A nanobody against a RelE/ParE family toxin

The target was an actinomycete RelE/ParE family toxin from a type II toxin-antitoxin system. Its binding site lay mostly on strands and adjoining loops, with a small contribution from helices.

Target sequence: MAEKLGRGDEVRRPTGWVVRLIDRQAAKGWETLLTHAPGNLDRAWVAITADPRCRDSLARQHPLRLDLGHVDIDGVAMEQWQYEVTGGGRIWYAIDDARRTVWITQAGTAHPRQTDKRRR

Starting nanobody, 118 residues: QWQLVESGGGLVQAGGSLRLSCTASGFTLGDYIVGWYRQTAGNEREWVAFIFGGGNTGYADSVKGRFTISRDNAKNTVYLQMNSLKPEDTAVYYCATYELFSSEISSWGQGTPVTVSS

Predicted complex (target, then binder):
């Protein structure tokens, strides 16, 4: 056995990836999705933990663009992907192969509440 | 009135350092992923670095180890510390915000020119 298990330890999916939150902002976004779309979020969790690089539905699950395609976590550049939870709900996650972990880097809705005048 | 303003550009010799600043007015920059881009004449803007609201970063390979992006949310400002500058770093540098939960850019600054002489 590679890992020692004892009383009270969580038993995880045997072949799945672990999901972790990168920070409080990601946690707040996750909780928002959990409140508003728990069934869709469950499907996202199952899909991501089964294969974070799954390409069966590229409209729903795909890598981010080159500029956002990687994020540094603990000094390691990790691939970053998007999962579309609902029409407006999204998860961004980084894939940590060394720890077999998916880091939720951002979660929430993709629809801004108002137009921003920052564009030129 | 919602604007991003870059500053800190200038002329510097190769091997030197500059710190660029990107300050937002009219909105809270800490809610957004902020990126730095650069552009030379006749070319498309090239991504340099980004920083998440929570402080996680990413860098283009051409600048890793030399450039550091950081943020001071109390000053509504993001910085790009550029060390060990090379002539190929010569460009106009732009800061930008991403649309919330999107890889699309929502806003650009006007740019600050950087010239690195050999």
């Amino acid at each position: 056995m590679a890992e020692k298990l004892g009383r009270g330890d969580e038993v995880r999916r045997p072949t799945g990836w672990v999901v972790r939150l990168i920070d409080r902002q990601a946690a707040k976004g996750w909780e928002t999705l959990l409140t508003h779309a728990p069934g869709n979020l469950d499907r996202a969790w199952v899909a991501i933990t089964a294969d974070p690089r799954c390409r069966d539905s590229l409209a729903r699950q795909h890598p981010l663009r080159l500029d956002l395609g990687h994020v540094d976590i603990d000094g390691v550049a990790m691939e970053q992907w998007q999962y579309e939870v609902t029409g407006g709900g999204r998860i961004w996650y980084a894939i940590d192969d060394a720890r077999r972990t998916v880091w939720i880097t951002q979660a929430g809705t993709a629809h801004p509440r108002q137009t921003d005048k920052r564009r030129r | 009135q919602w604007q991003l303003v870059e500053s800190g550009g200038g002329l510097v010799q190769a091997g030197g350092s500059l710190r660029l600043s990107c300050t937002a007015s009219g909105f809270t920059l800490g809610d957004y992923i902020v990126g730095w881009y650069r552009q030379t004449a006749g070319n498309e803007r090239e991504w340099v670095a980004f920083i998440f609201g929570g402080g996680n970063t990413g860098y283009a390979d051409s600048v890793k180890g030399r450039f550091t992006i950081s943020r001071d949310n109390a000053k509504n400002t993001v910085y790009l510390q550029m060390n060990s500058l090379k002539p190929e770093d010569t460009a106009v540098y732009y800061c930008a915000t991403y649309e919330l939960f999107s890889s699309e850019i929502s806003s650009w600054g006007q740019g600050t020119p950087v010239t690195v002489s050999s």

All structures and binding effects here are computed, and experiments would be needed to confirm them. Numbering runs sequentially along each chain rather than by an antibody scheme.

In the starting model, binder Y37, W47, F50 and Y98 gathered around the target loop carrying D67 and L68. CDR2 hydrogen-bonded to the backbone of target D72, binder I33 and F52 met target W92, and binder F101 lay along target Q106 to A110. Each trial modified the best design so far, called the reference, and all substitutions were in the binder.

In trial 1, predicted binding with I33P/F101Y/S106K worsened greatly. No reliable pose emerged. Proline could have disturbed the backbone where I33 had met target W92, or the tyrosine hydroxyl could have fitted poorly along target Q106 to A110, but neither effect was isolated.

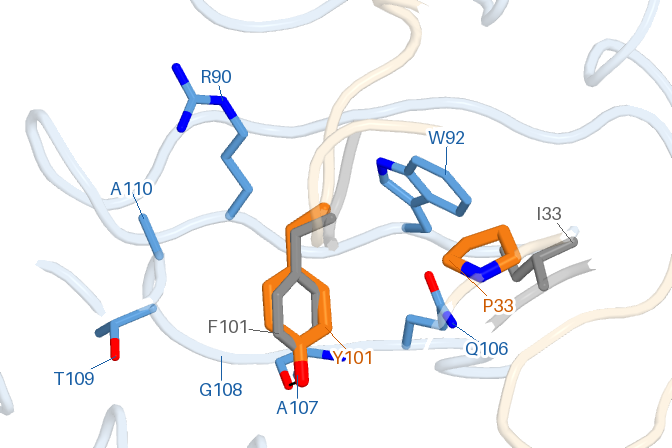
F101Y and I33P near target R90, W92 and Q106 to A110, with old side chains gray, new ones orange and target residues blue. These views use one predicted model apiece and draw its polar contacts as dashes; some don't hold up in repeat predictions, and the text doesn't count them.

The F52T/T57R/F101Q variant in trial 2 was predicted to be a far weaker binder than the reference. It could not be placed with confidence. Polar residues replaced the rings that had covered target W92 and T105 to A110, plausibly sacrificing nonpolar packing, though T57R may have contributed.

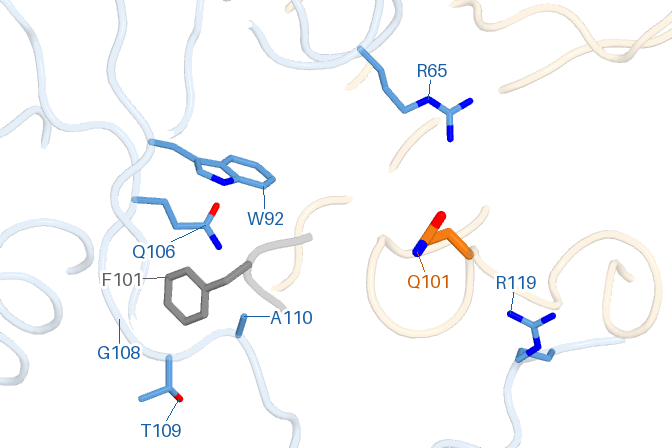
F101Q, laid onto the earlier design's pose, near target W92, Q106 and G108 to A110.

F52M, in trial 3, was highly favorable for computed binding and became the reference. Phenylalanine at this CDR2 position had touched target W92 and T105, whereas methionine kept only T105. The contacts alone did not explain the gain, but a flexible nonpolar chain may fit these strands more easily than a rigid ring.

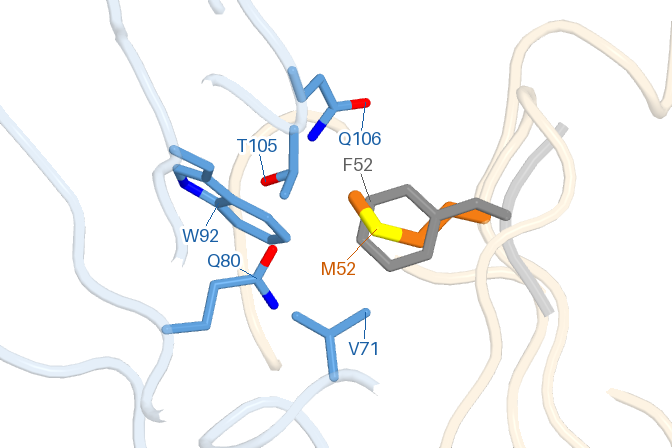
F52M among target V71, Q80, W92, T105 and Q106.

Modelled binding worsened with S102G in trial 4. This CDR3 serine had only grazed target L68 and W92, but with glycine there, neighboring F101 lost the packing it had in the reference against target R90 and W92. The extra backbone freedom may have loosened the loop that positions the ring.

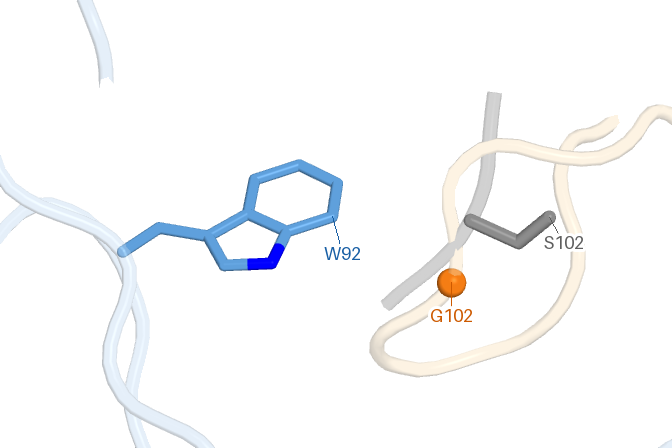
S102G beside target W92.

In trial 5, the M52Q variant was a weaker predicted binder than the reference. Glutamine exchanged the packing against target T105 for a hydrogen bond to target Q80. Since the two side chains have similar reach and flexibility, nonpolar character probably mattered more here than the new bond.

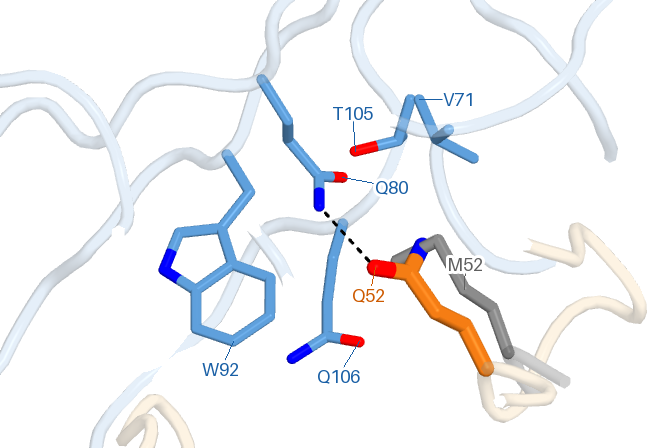
M52Q near target Q80, W92 and T105.

F27L, in trial 6, was essentially neutral for predicted binding and was not kept. Neither side chain at this CDR1 position made lasting contact with the target, and leucine presumably preserved enough hydrophobic bulk for the loop itself.

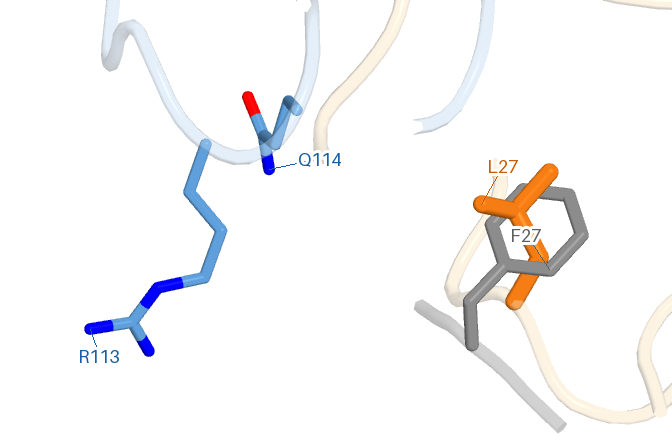
F27L with target R113 and Q114.

With F50I in trial 7, computed binding fell sharply. The CDR2 phenylalanine had spanned target D67, L68, H70 and V71, bridging loop and strand, and the variant had no dependable pose. Isoleucine is also hydrophobic, so the ring's reach and flat face were probably what this patch required.

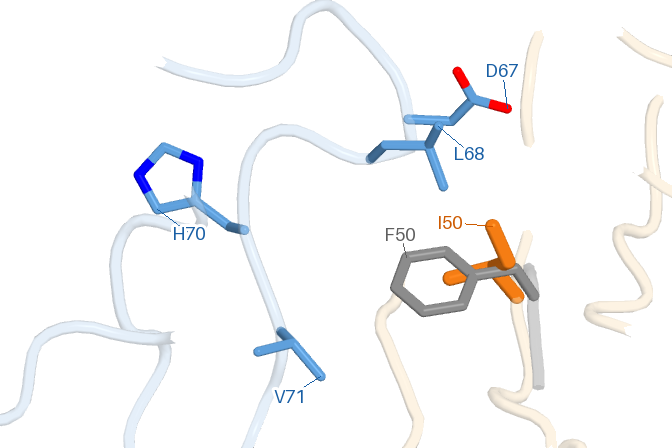
F50I near target D67, L68, H70 and V71.

The Y98R variant of trial 8 was expected to bind far more weakly than the reference. In CDR3, tyrosine had hydrogen-bonded to target D67 and rested against L68. Arginine kept the L68 contact and formed a salt bridge with D67, while binder M52 and L100 gained packing. These gains may not have repaid the cost of ordering and partly desolvating a long, charged chain.

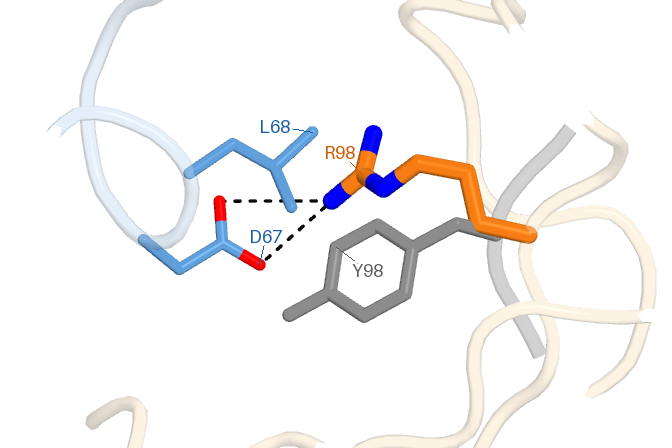
Y98R beside target D67 and L68.

In trial 9, T57R/I105V/S106N was unfavorable for modelled binding. Arginine preserved the main-chain hydrogen bond to target D72, position 105 still had no stable contact, and the new asparagine merely brushed target Q114 and R119. Nothing in these contacts identified the cause.

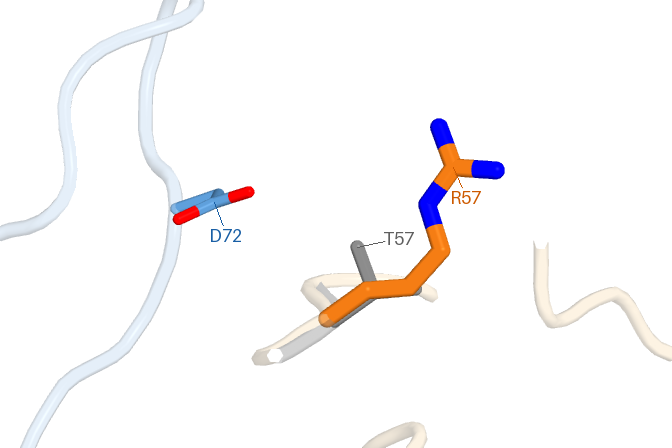
T57R beside target D72.

Predicted binding held roughly level with N56S in trial 10, leaving the reference unchanged. The CDR2 asparagine's hydrogen bond to the backbone of target D72 gave way to glancing contacts with target I22, D23 and V71. A salt bridge appeared between binder E99 and target R118, so the lost bond was perhaps compensated, or worth little.

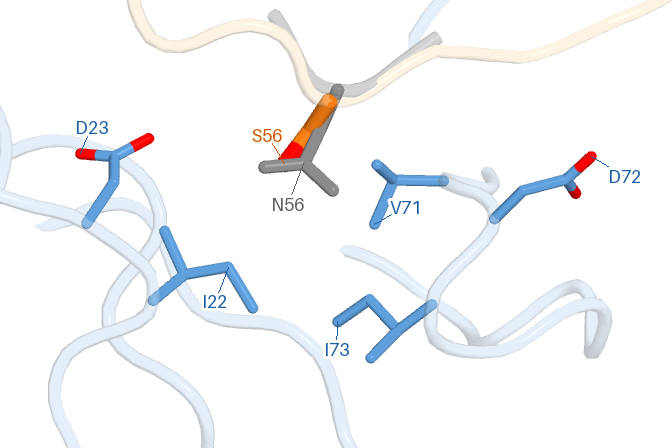
N56S near target I22, D23 and V71 to I73.

Trial 11's M52Y/E99S/E104G variant was computed to be a much weaker binder than the reference. Its placement was uncertain. Returning a ring to position 52 may have undone the benefit of methionine. The CDR3 glutamates had made little or no contact, but their charge could also have suited this arginine-rich target.

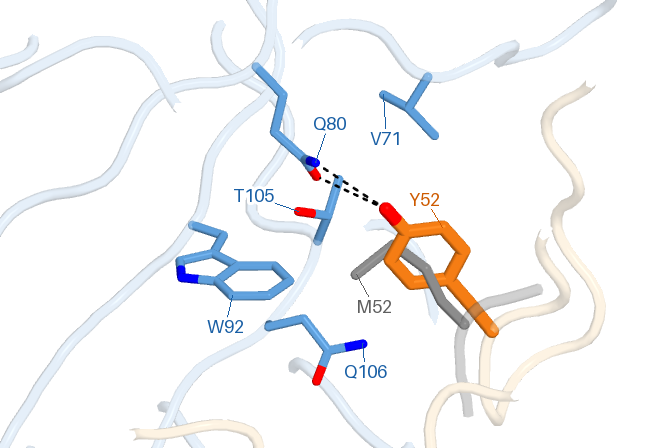
M52Y among target V71, Q80, W92 and T105.

F27G/Y98W/E99T, in trial 12, was strongly unfavorable for predicted binding. Tryptophan retained contact with target L68 but lost tyrosine's hydrogen bond to D67. The pose shifted, and although binder M52 and L100 gained packing, F101 came away from target W92, Q106 and A107. Those losses probably mattered, but could not be assigned to one substitution.

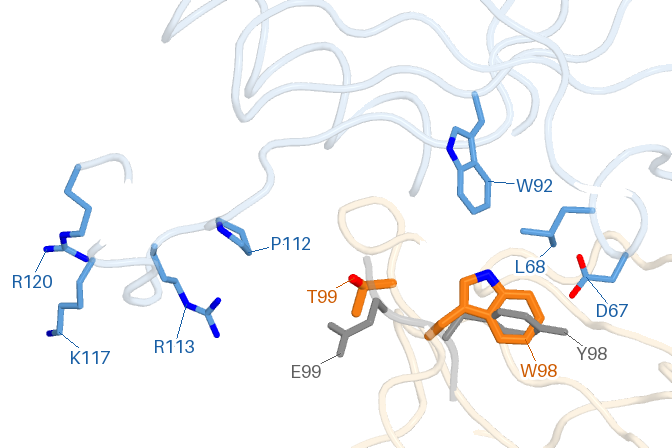
Y98W and E99T with target D67, L68, W92 and R113.

In trial 13, modelled binding with G53T/F101Q/I105Y dropped steeply. F101 had covered target R90, W92 and Q106 to A110, whereas glutamine packed against A110 alone. In the shifted pose, binder Y98 also lost its hydrogen bond to target D67. New bonds from T53 to target Q106 and from Y105 to target D67 apparently could not make up the difference.

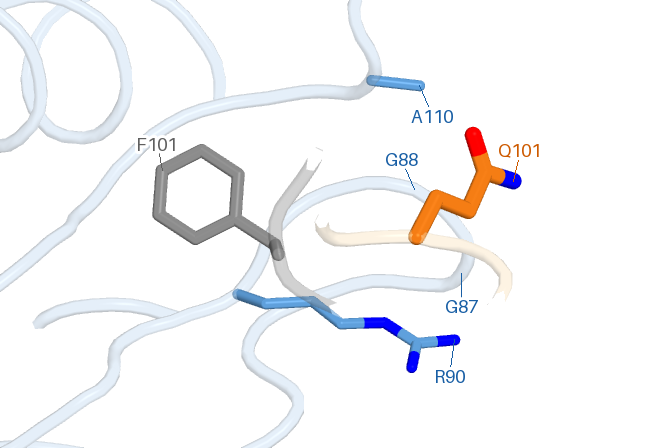
F101Q near target G87, G88, R90 and A110, with the old binder laid onto the new pose.

The T57L variant in trial 14 was a far weaker predicted binder than the reference. Its main-chain hydrogen bond to target D72 survived, leaving the loss unexplained by contacts. Threonine's beta branching may favor the extended backbone that pairs with this strand, and both leucine and the arginine tried earlier lack that feature.

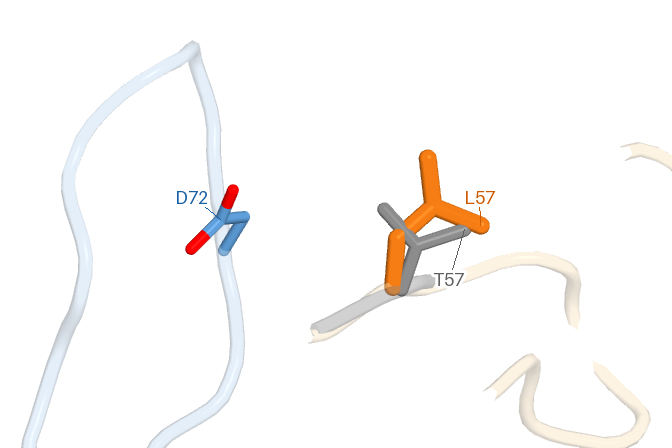
T57L beside target D72.

S103L, in trial 15, was unfavorable for computed binding. The CDR3 serine had only skimmed target R65 and L68. Leucine packed against target R65 and W92, with a backbone hydrogen bond to R65, and binder M52 and N56 gained contacts too. The larger residue may have carried a strain that contacts do not reveal.

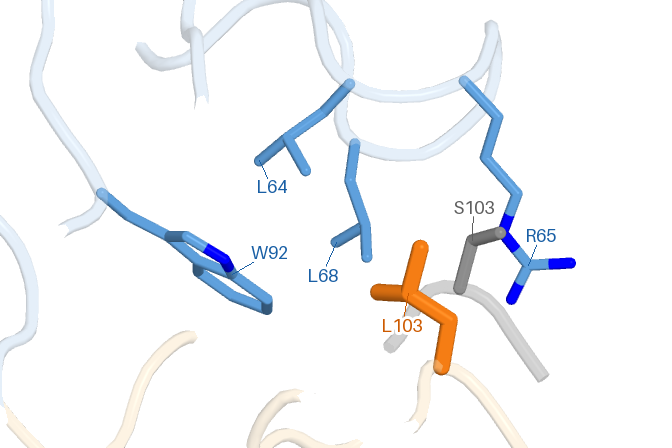
S103L among target L64, R65, L68 and W92.

Predicted binding improved with G53L/L100P/S106Q in trial 16, and this became the reference. Like their predecessors at 53 and 100, leucine and proline touched the target only lightly, at Q25 and Q106 and at A110 respectively. The new glutamine just reached target R113, and binder M52 gained packing against target W92. Replacing glycine and introducing proline may have steadied CDR2 and CDR3, but no substitution was tested alone.

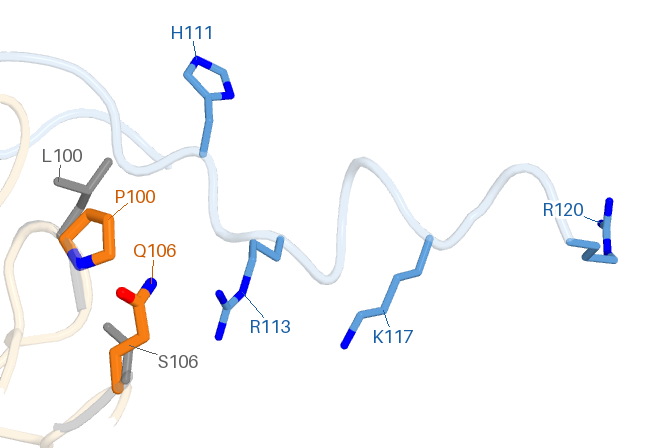
S106Q and L100P with target H111, R113, K117 and R120.

The best design overall carried F52M/G53L/L100P/S106Q. It was predicted to bind far better than the start, with a confidently modelled interface.

Final sequence: QWQLVESGGGLVQAGGSLRLSCTASGFTLGDYIVGWYRQTAGNEREWVAFIMLGGNTGYADSVKGRFTISRDNAKNTVYLQMNSLKPEDTAVYYCATYEPFSSEIQSWGQGTPVTVSS

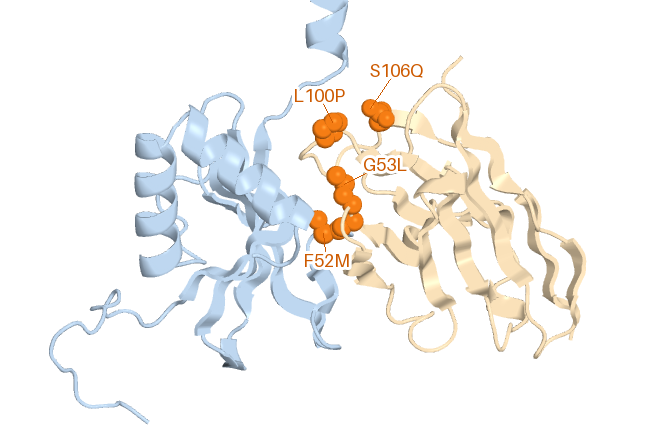
The final complex, with the target pale blue, the binder pale orange and side chains that differ from the start as orange spheres.

The predictions favored a binder with three aromatic anchors: F50 across target D67, L68, H70 and V71, Y98 hydrogen-bonded to target D67, and F101 over target R90, W92 and Q106 to A110, although F101 was only ever replaced in combination. Binder Y37 and W47 completed the enclosure of target D67, while I33 met target W92. Position 52 did best with flexible, nonpolar methionine, and position 57 with threonine pairing against target D72. Binder positions 27 and 56 tolerated conservative changes.

The models disfavored replacing those anchors, putting a ring or a polar group at 52, and exchanging the CDR3 serines for glycine at 102 or leucine at 103. An added hydrogen bond, salt bridge or packing contact was not by itself a sign of stronger predicted binding.